User: A glutamate on a loop, with tryptophans and tyrosines nearby, marks this site on a Streptococcus N-acetylmuramoyl-L-alanine amidase family protein. The binder is a nanobody.

Target: MWYFHKADGSLATGWVKDGDTWYYLKDDGSMVTGWVKDGNVWYFLNSNGSMSTGWVKDGDTWYYLDPSGAMKENQWFEVSGKWYYVDSSGKLAVNTRVEGYLVNENGEWVS

Starting nanobody: EVQLVESGGGVVQPGGSLRLSCVASRITLSSNIMAWYRQTPGNQRDWLATIRSDGDAVYADSVKGRFTVSRDNAKNTVYLQMNSLRPEDTALYYCRDSTPNYWGQGTLVTVSS

The two are predicted to dock like this:
């Protein structure tokens, strides 16, 4: 388990950047993996502790993390020319209508 | 901070018409997907209509043919024209920006004779 110390010698907690990579440390200084909520925002930390961006699959459900690592929720958004909707839990809507628009099995708006 | 403000609600007789407005501050709506919902006490909000940035619109079956959503990007405003109103249209009406996720406070419409 990796720990970070601040310039004053105290153990780092919360978000820490090492190189180009963000990590999240618990109150005891241990590294988080998986989902973490900071304020009103969900983030996902990979198995090596690095902050994830883009598409993440957890179980049978897809989620989307923007370039800041923030999980998108309750919105329409565009990725590479395709429109998608995620619900209040961040879950990708598939094979359904959202606000009158049909999304297919991949979550892509089709009509 | 972003605000959506609905207005134009009021009391109207069955068969009457109202025009609701939704004005945004601190954001420009011209590229956003906007929707109208309504809510009666004790129930979830019901989706009514959605308008895309290009002005294309879709409607719930319960209001198709009676309600028309439109937008005026110069005024940063979305409208809901409600015609042939019925007592069951009595509700608190909300606009929503679905890109990302903002809601207004609602404007009350009462349809009674």
């Amino acid at each position: 388990m990796w720990y970070f110390h601040k310039a004053d010698g105290s153990l780092a907690t919360g978000w820490v950047k090492d190189g180009d990579t963000w990590y999240y440390l618990k109150d005891d200084g241990s590294m988080v993996t998986g989902w973490v909520k900071d304020g009103n925002v969900w983030y996902f930390l990979n198995s090596n502790g690095s902050m994830s961006t883009g598409w993440v699959k957890d179980g049978d459900t897809w989620y989307y993390l923007d370039p800041s690592g923030a999980m998108k929720e309750n919105q329409w958004f565009e990725v590479s020319g395709k429109w998608y909707y995620v619900d209040s839990s961040g879950k990708l809507a598939v094979n359904t209508r959202v606000e009158g628009y049909l999304v297919n099995e991949n979550g892509e708006w089709v009509s | 901070e972003v605000q959506l403000v609905e207005s134009g609600g009021g009391v109207v007789q069955p068969g009457g018409s109202l025009r609701l407005s939704c004005v945004a501050s601190r954001i420009t709506l011209s590229s956003n997907i906007m929707a109208w919902y309504r809510q009666t006490p004790g129930n979830q909000r019901d989706w009514l209509a959605t308008i895309r940035s290009d002005g294309d619109a879709v409607y719930a079956d319960s209001v198709k043919g009676r309600f028309t959503v439109s937008r005026d990007n110069a005024k940063n405003t979305v409208y809901l024209q409600m015609n042939s109103l019925r007592p069951e249209d009595t509700a608190l009406y909300y606009c929503r920006d679905s890109t990302p996720n903002y809601w207004g406070q609602g404007t009350l419409v009462t349809v009674s004779s």

How do they meet?

Reply: Every structure and binding effect here is computed, not measured. Numbering runs sequentially along each chain.

That glutamate, target E99, forms a salt bridge with binder R96 and hydrogen bonds with binder Y37 and S98, while its backbone bonds to binder T50. The binder's I33 and T99 rest against target W76 and W83, and its R52 against target Y101 and W109.

User: What's the verdict on A35R with N101H in the binder?

Reply: Unfavorable: much weaker predicted binding. Binder A35 in CDR1 only grazes target E99, and binder N101 in CDR3 lies against target N74. The variant has no reliable placement. Arginine may be too bulky to exploit the nearby negative charge, but either change could be responsible.

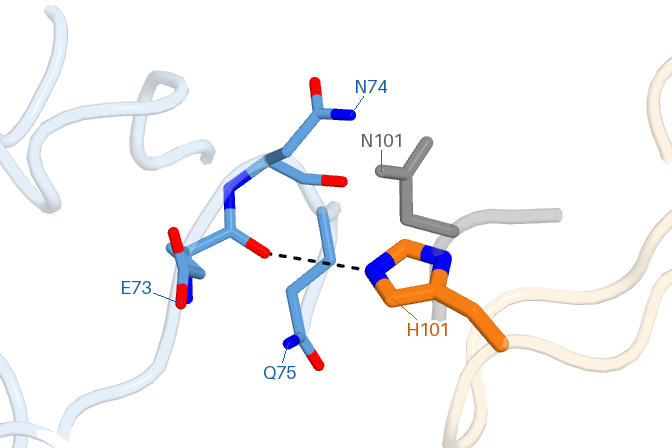
N101H near target E73, N74 and Q75, with the old side chain gray, the new one orange and target residues blue. In every panel, a dashed line is a polar contact in that particular model; some don't hold up in repeat predictions, and the text doesn't count them.

User: What happens to affinity with T50V?

Reply: Predicted affinity falls sharply. Binder T50 in CDR2 bonds to the backbone of target E99 and touches target Y101. Valine is similar in size but lacks the hydroxyl, and the binding mode becomes uncertain, suggesting that this hydrogen bond matters.

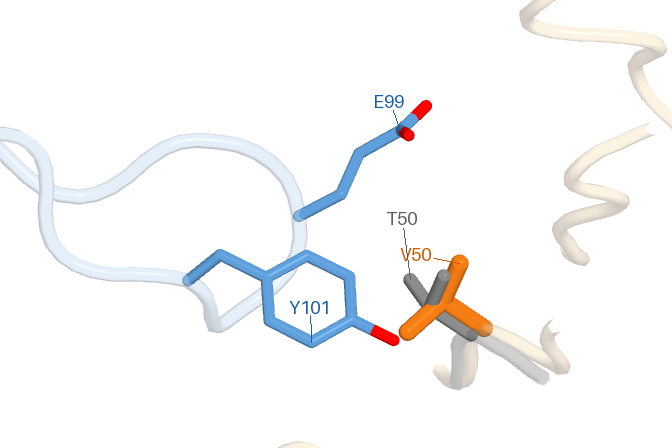
T50V beside target E99 and Y101.

User: True or false: the I33F and S98D variant binds about as well as the running best?

Reply: False; it is predicted to bind far worse, with no dependable pose. Binder S98 in CDR3 pairs backbones with target W76 and bonds to target E99, which aspartate would probably repel. Phenylalanine might also crowd the tryptophans that binder I33 touches.

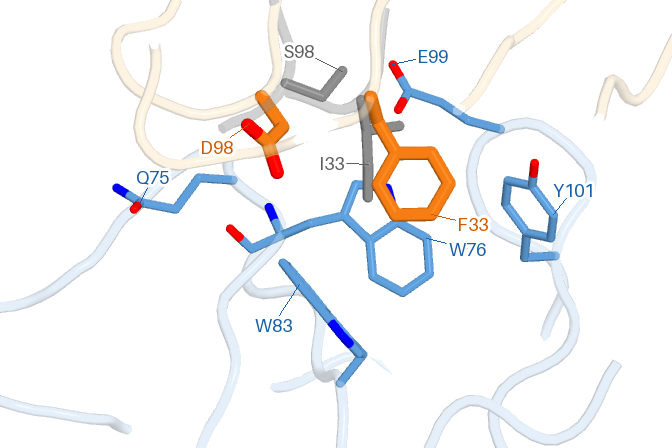
I33F and S98D laid onto the earlier pose, near target W76, W83 and E99.

User: Which binds more tightly, the S98G and N101T variant or the running best?

Reply: The running best, by a wide predicted margin. Glycine removes the hydroxyl facing target E99 and may loosen the loop, while threonine alters the side chain against target N74. The new contacts are unclear, and the two effects cannot be separated.

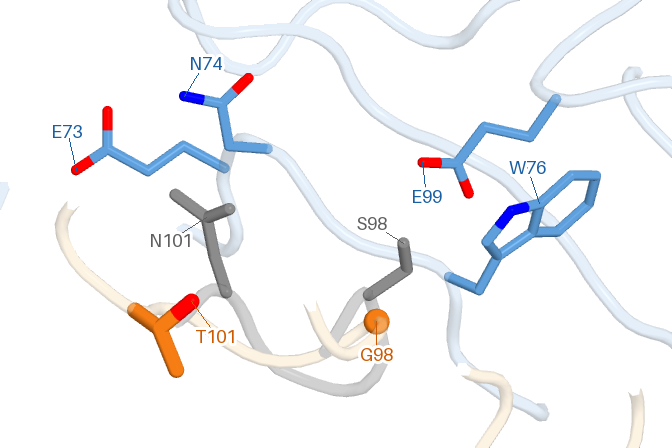
S98G and N101T laid onto the earlier pose, near target N74, W76 and E99.

User: In what direction, if any, would R96Y with S98H move binding?

Reply: Steeply downward in the prediction, without a settled pose. Binder R96 in CDR3 bonds to target Y85 and the backbone of target N74, besides pairing with target E99. The changes replace two of that glutamate's partners with rings, plausibly spoiling both charge pairing and fit.

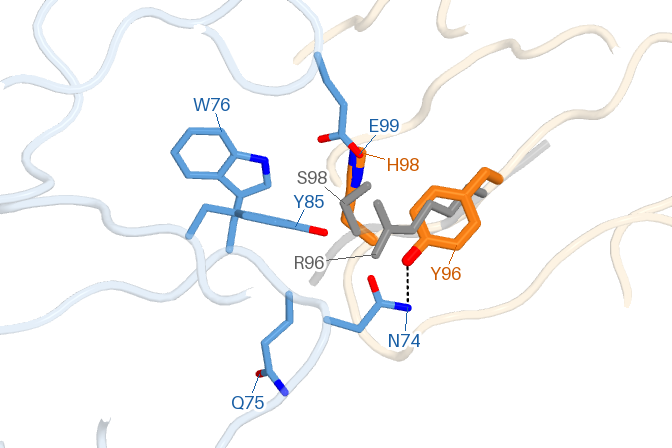
R96Y and S98H near target N74, W76, Y85 and E99.

User: What's the verdict on T99G?

Reply: Unfavorable: weaker predicted binding. Binder T99 in CDR3 leans on target W76 and W83. Glycine offers them no side chain and adds flexibility, though the variant's placement is too uncertain to confirm either explanation.

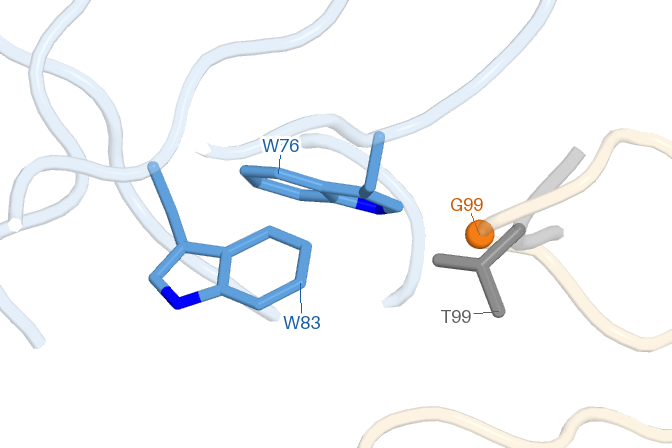
T99G beside target W76 and W83.

User: How does affinity respond to D56E with P100S?

Reply: Predicted affinity rises, and this variant becomes the running best. Binder position 56 in CDR2 only brushes target Y101, before and after. In CDR3, binder P100 touches target Q75, whereas serine finds no lasting partner, and binder T99 loses contact with target W76. These contacts do not explain the gain.

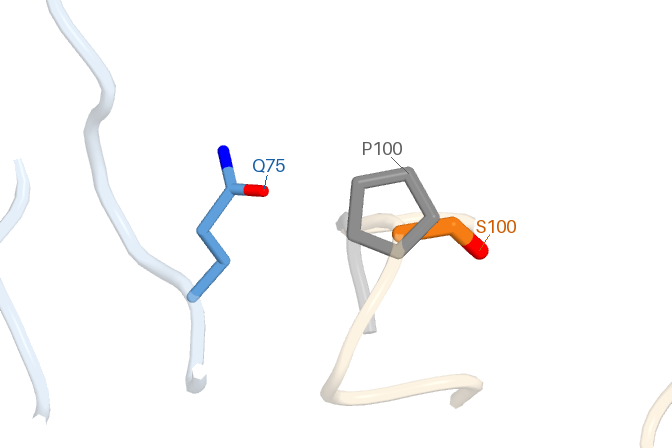
P100S beside target Q75.

User: True or false: adding R96F leaves binding about the same?

Reply: False; modelled binding is far worse, and no convincing pose emerges. Phenylalanine cannot supply arginine's salt bridge to target E99 or its side-chain hydrogen bonds. This lone change suggests that the polar network is central.

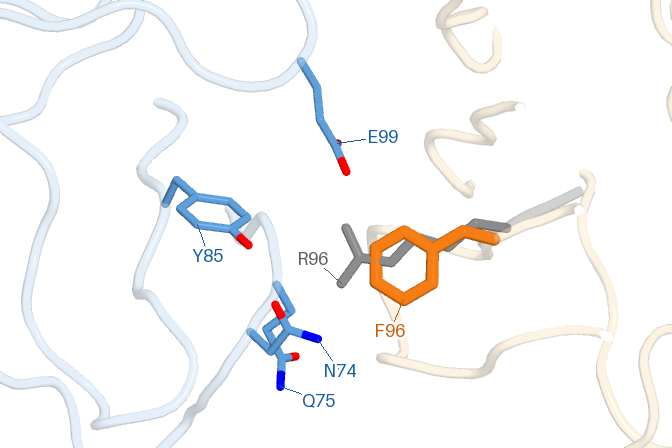
R96F near target N74, Y85 and E99.

User: Which binds more tightly, the I33P variant or the running best?

Reply: The running best is predicted to. Binder I33 in CDR1 covers target W76 and W83, while proline makes no consistent contact. Binder R96 also loses its bond to target Y85, so losing this hydrophobic packing may unsettle other parts of the interface.

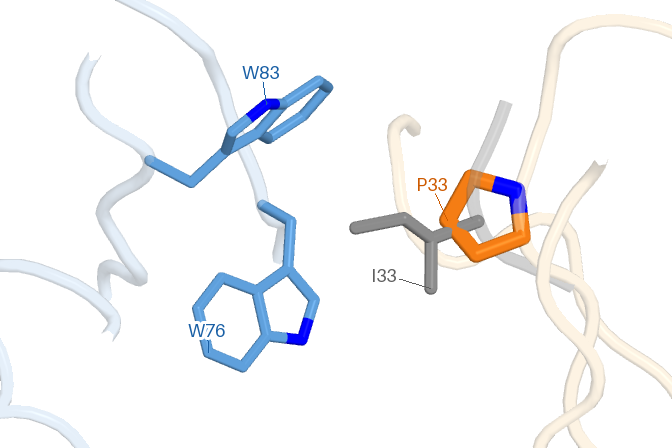
I33P beside target W76 and W83.

User: Which way, if any, would R52F with R96T move binding?

Reply: Far downward, as computed, with no trustworthy placement. Binder R52 in CDR2 lies on target Y101 and W109, and phenylalanine's effect there is not isolated. Threonine cannot pair charges with target E99, a likely cost given the other replacements of binder R96.

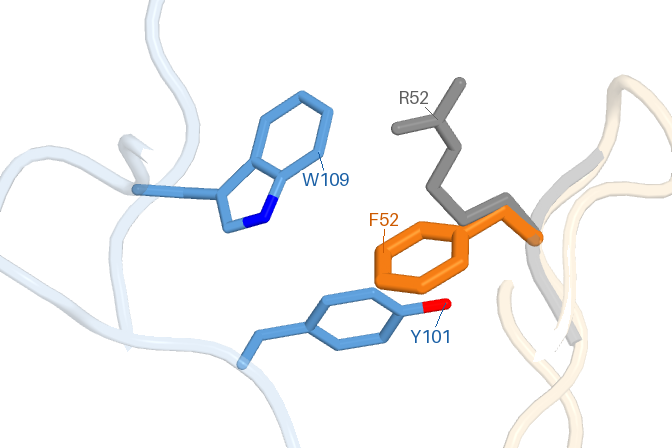
R52F laid onto the earlier pose, near target Y101 and W109.

User: What's the verdict on R52S?

Reply: Favorable: stronger predicted binding, so it joins D56E and P100S in the running best. Where arginine lies against target Y101 and W109, serine bonds to the tyrosine through its own backbone and still touches the tryptophan. Binder E56 gains the same interactions, and binder I33 now reaches target Y101. The smaller side chain probably lets CDR2 settle closer.

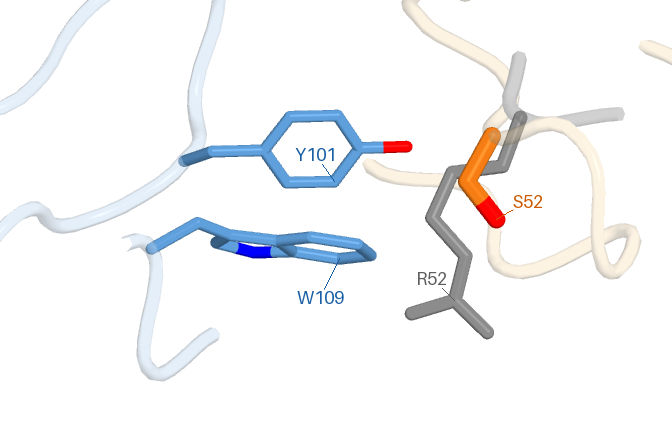
R52S beside target Y101 and W109.

User: What happens to affinity with I33L and S52G?

Reply: Predicted affinity falls. Leucine keeps target W76 and W83 but loses target Y101, which glycine hardly reaches. Binder positions 52 and 56 both lose their hydrogen bonds and their contact with target W109. Smallness alone may not suffice at 52, though leucine's different branching could also contribute.

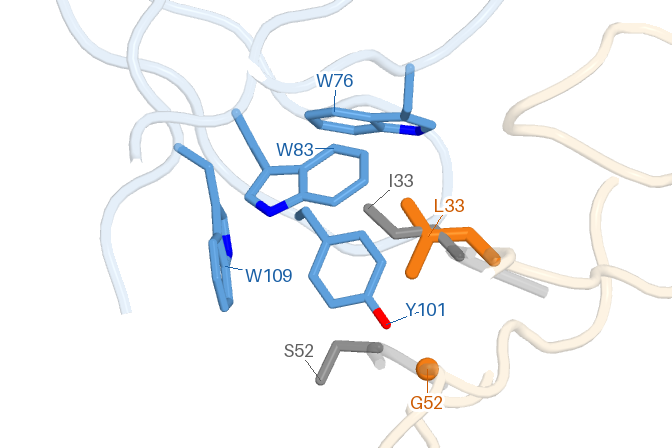
I33L and S52G near target W76, W83, Y101 and W109.

User: True or false: the A35L variant and the running best bind about equally?

Reply: False; the variant is expected to bind far worse and cannot be placed with confidence. Binder A35 sits just within reach of target E99, so leucine probably crowds the glutamate and its partners. That also fits the earlier variant containing A35R.

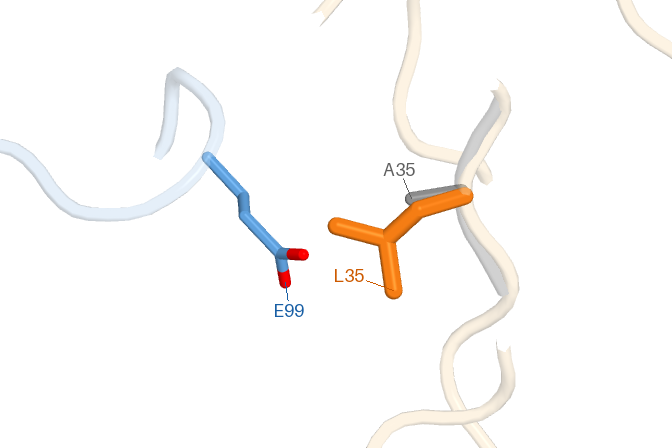
A35L laid onto the earlier pose, beside target E99.

User: Which binds more tightly, the I51L and V58I variant or the running best?

Reply: The running best, according to the prediction. Both CDR2 positions keep their contacts: 51 skims target Y101, and 58 rests on target G100 and Y101. However, binder I33 loses target Y101, binder S52 loses target W109, and binder E56 loses its backbone bond. Modest shape changes seem to shift the loop.

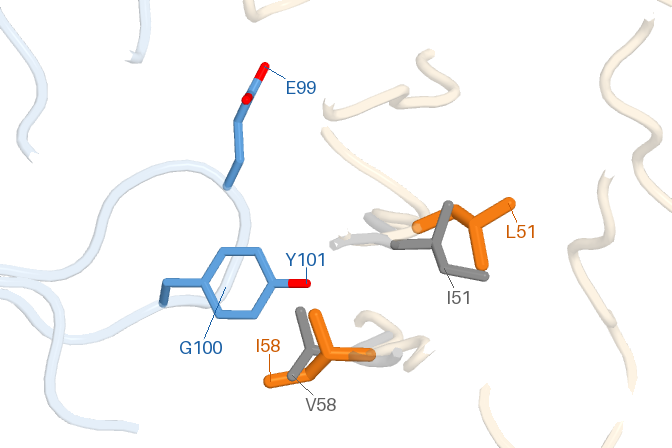
I51L and V58I near target E99, G100 and Y101.

User: In what direction, if any, would N32Y with S52R move binding?

Reply: Downward, as modelled. Tyrosine gives binder position 32 in CDR1 a new contact with target W83, and binder N101 gains a bond to target N74. But arginine returns to its old packing, and the contacts gained with R52S vanish, which probably outweighs those additions.

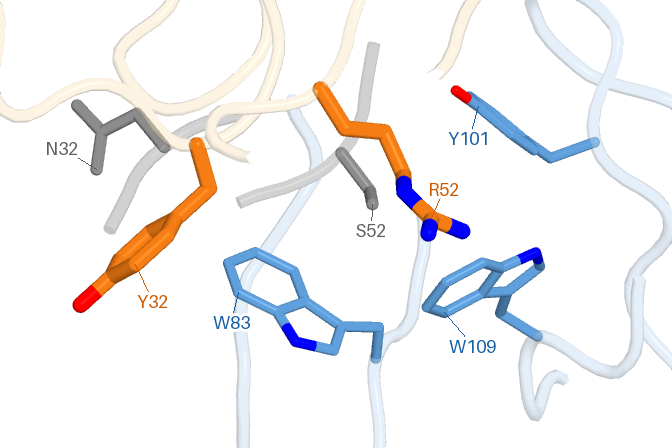
N32Y and S52R near target W83, Y101 and W109.

User: What's the verdict on I33P with S98P?

Reply: Unfavorable: much weaker predicted binding, with the pose in doubt. I33P is already costly alone. Proline at binder position 98 lacks both a hydroxyl for target E99 and an amide hydrogen for backbone pairing with target W76, which likely compounds the loss.

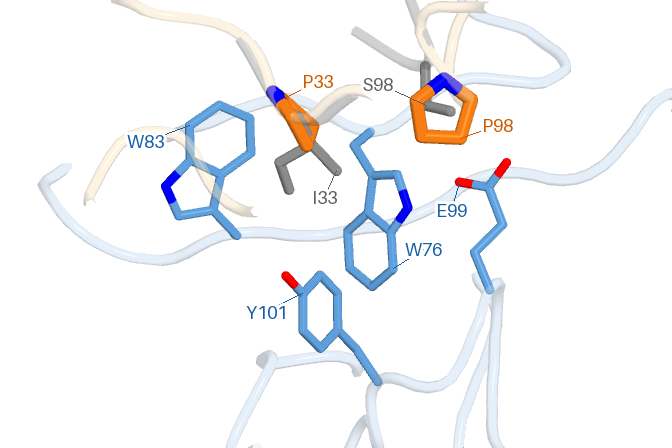
I33P and S98P laid onto the earlier pose, near target W76, W83, E99 and Y101.

User: What happens to affinity with V58Y and N101L?

Reply: Predicted affinity drops sharply. Tyrosine retains valine's contacts with target G100 and Y101, and leucine touches target E73 as well as N74. Yet binder S52 and E56 lose their bonds to target Y101, and S52 leaves target W109. The bulky ring may prop CDR2 away, though neither change is tested alone.

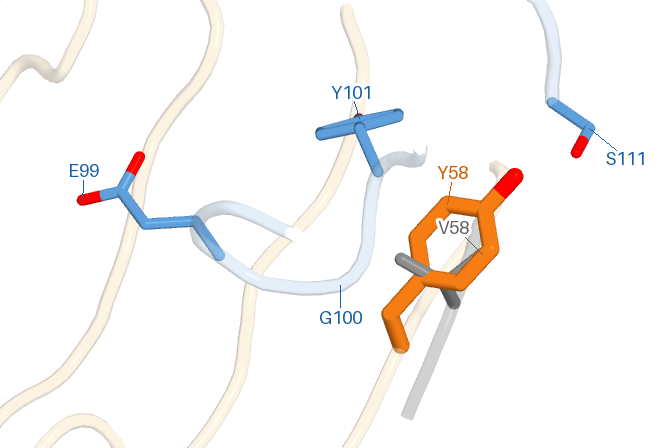
V58Y near target E99, G100, Y101 and S111.

User: Which design comes out best overall?

Reply: The one carrying R52S, D56E and P100S. It is predicted to bind far better than the start, with moderate confidence in its interface.

Final nanobody: EVQLVESGGGVVQPGGSLRLSCVASRITLSSNIMAWYRQTPGNQRDWLATISSDGEAVYADSVKGRFTVSRDNAKNTVYLQMNSLRPEDTALYYCRDSTSNYWGQGTLVTVSS

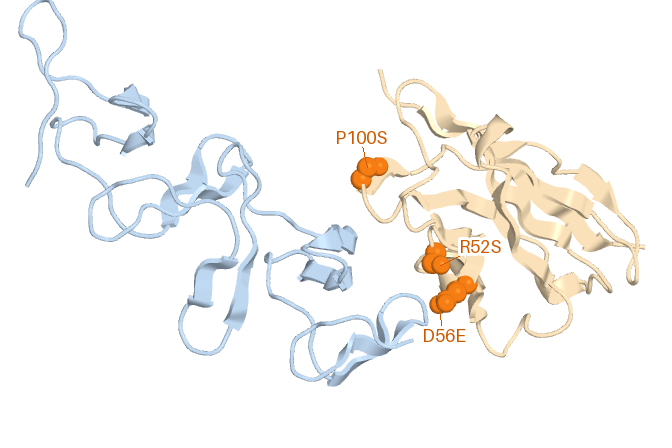
The final complex, with the target pale blue, the binder pale orange and the side chains changed by R52S, D56E and P100S as orange spheres.

User: What does this target want from a binder?

Reply: The predictions favor polar partners around target E99: arginine at binder position 96, threonine at 50 and probably serine at 98, with a small alanine at 35 leaving room. Binder Y37 and W47 also meet this glutamate but are untested.

Against the target's aromatic residues, they favor isoleucine at binder position 33, threonine at 99 and serine at 52, which appears to bring the CDR2 backbone up to target Y101. Binder E56 and S100 help as a pair, with their separate shares unknown.

They disfavor losing the charge at binder position 96 or the hydroxyl at 50, bulk at 35, proline at 33, arginine at 52 and glycine at 99. Paired changes also caution against replacing binder S98 or enlarging binder V58.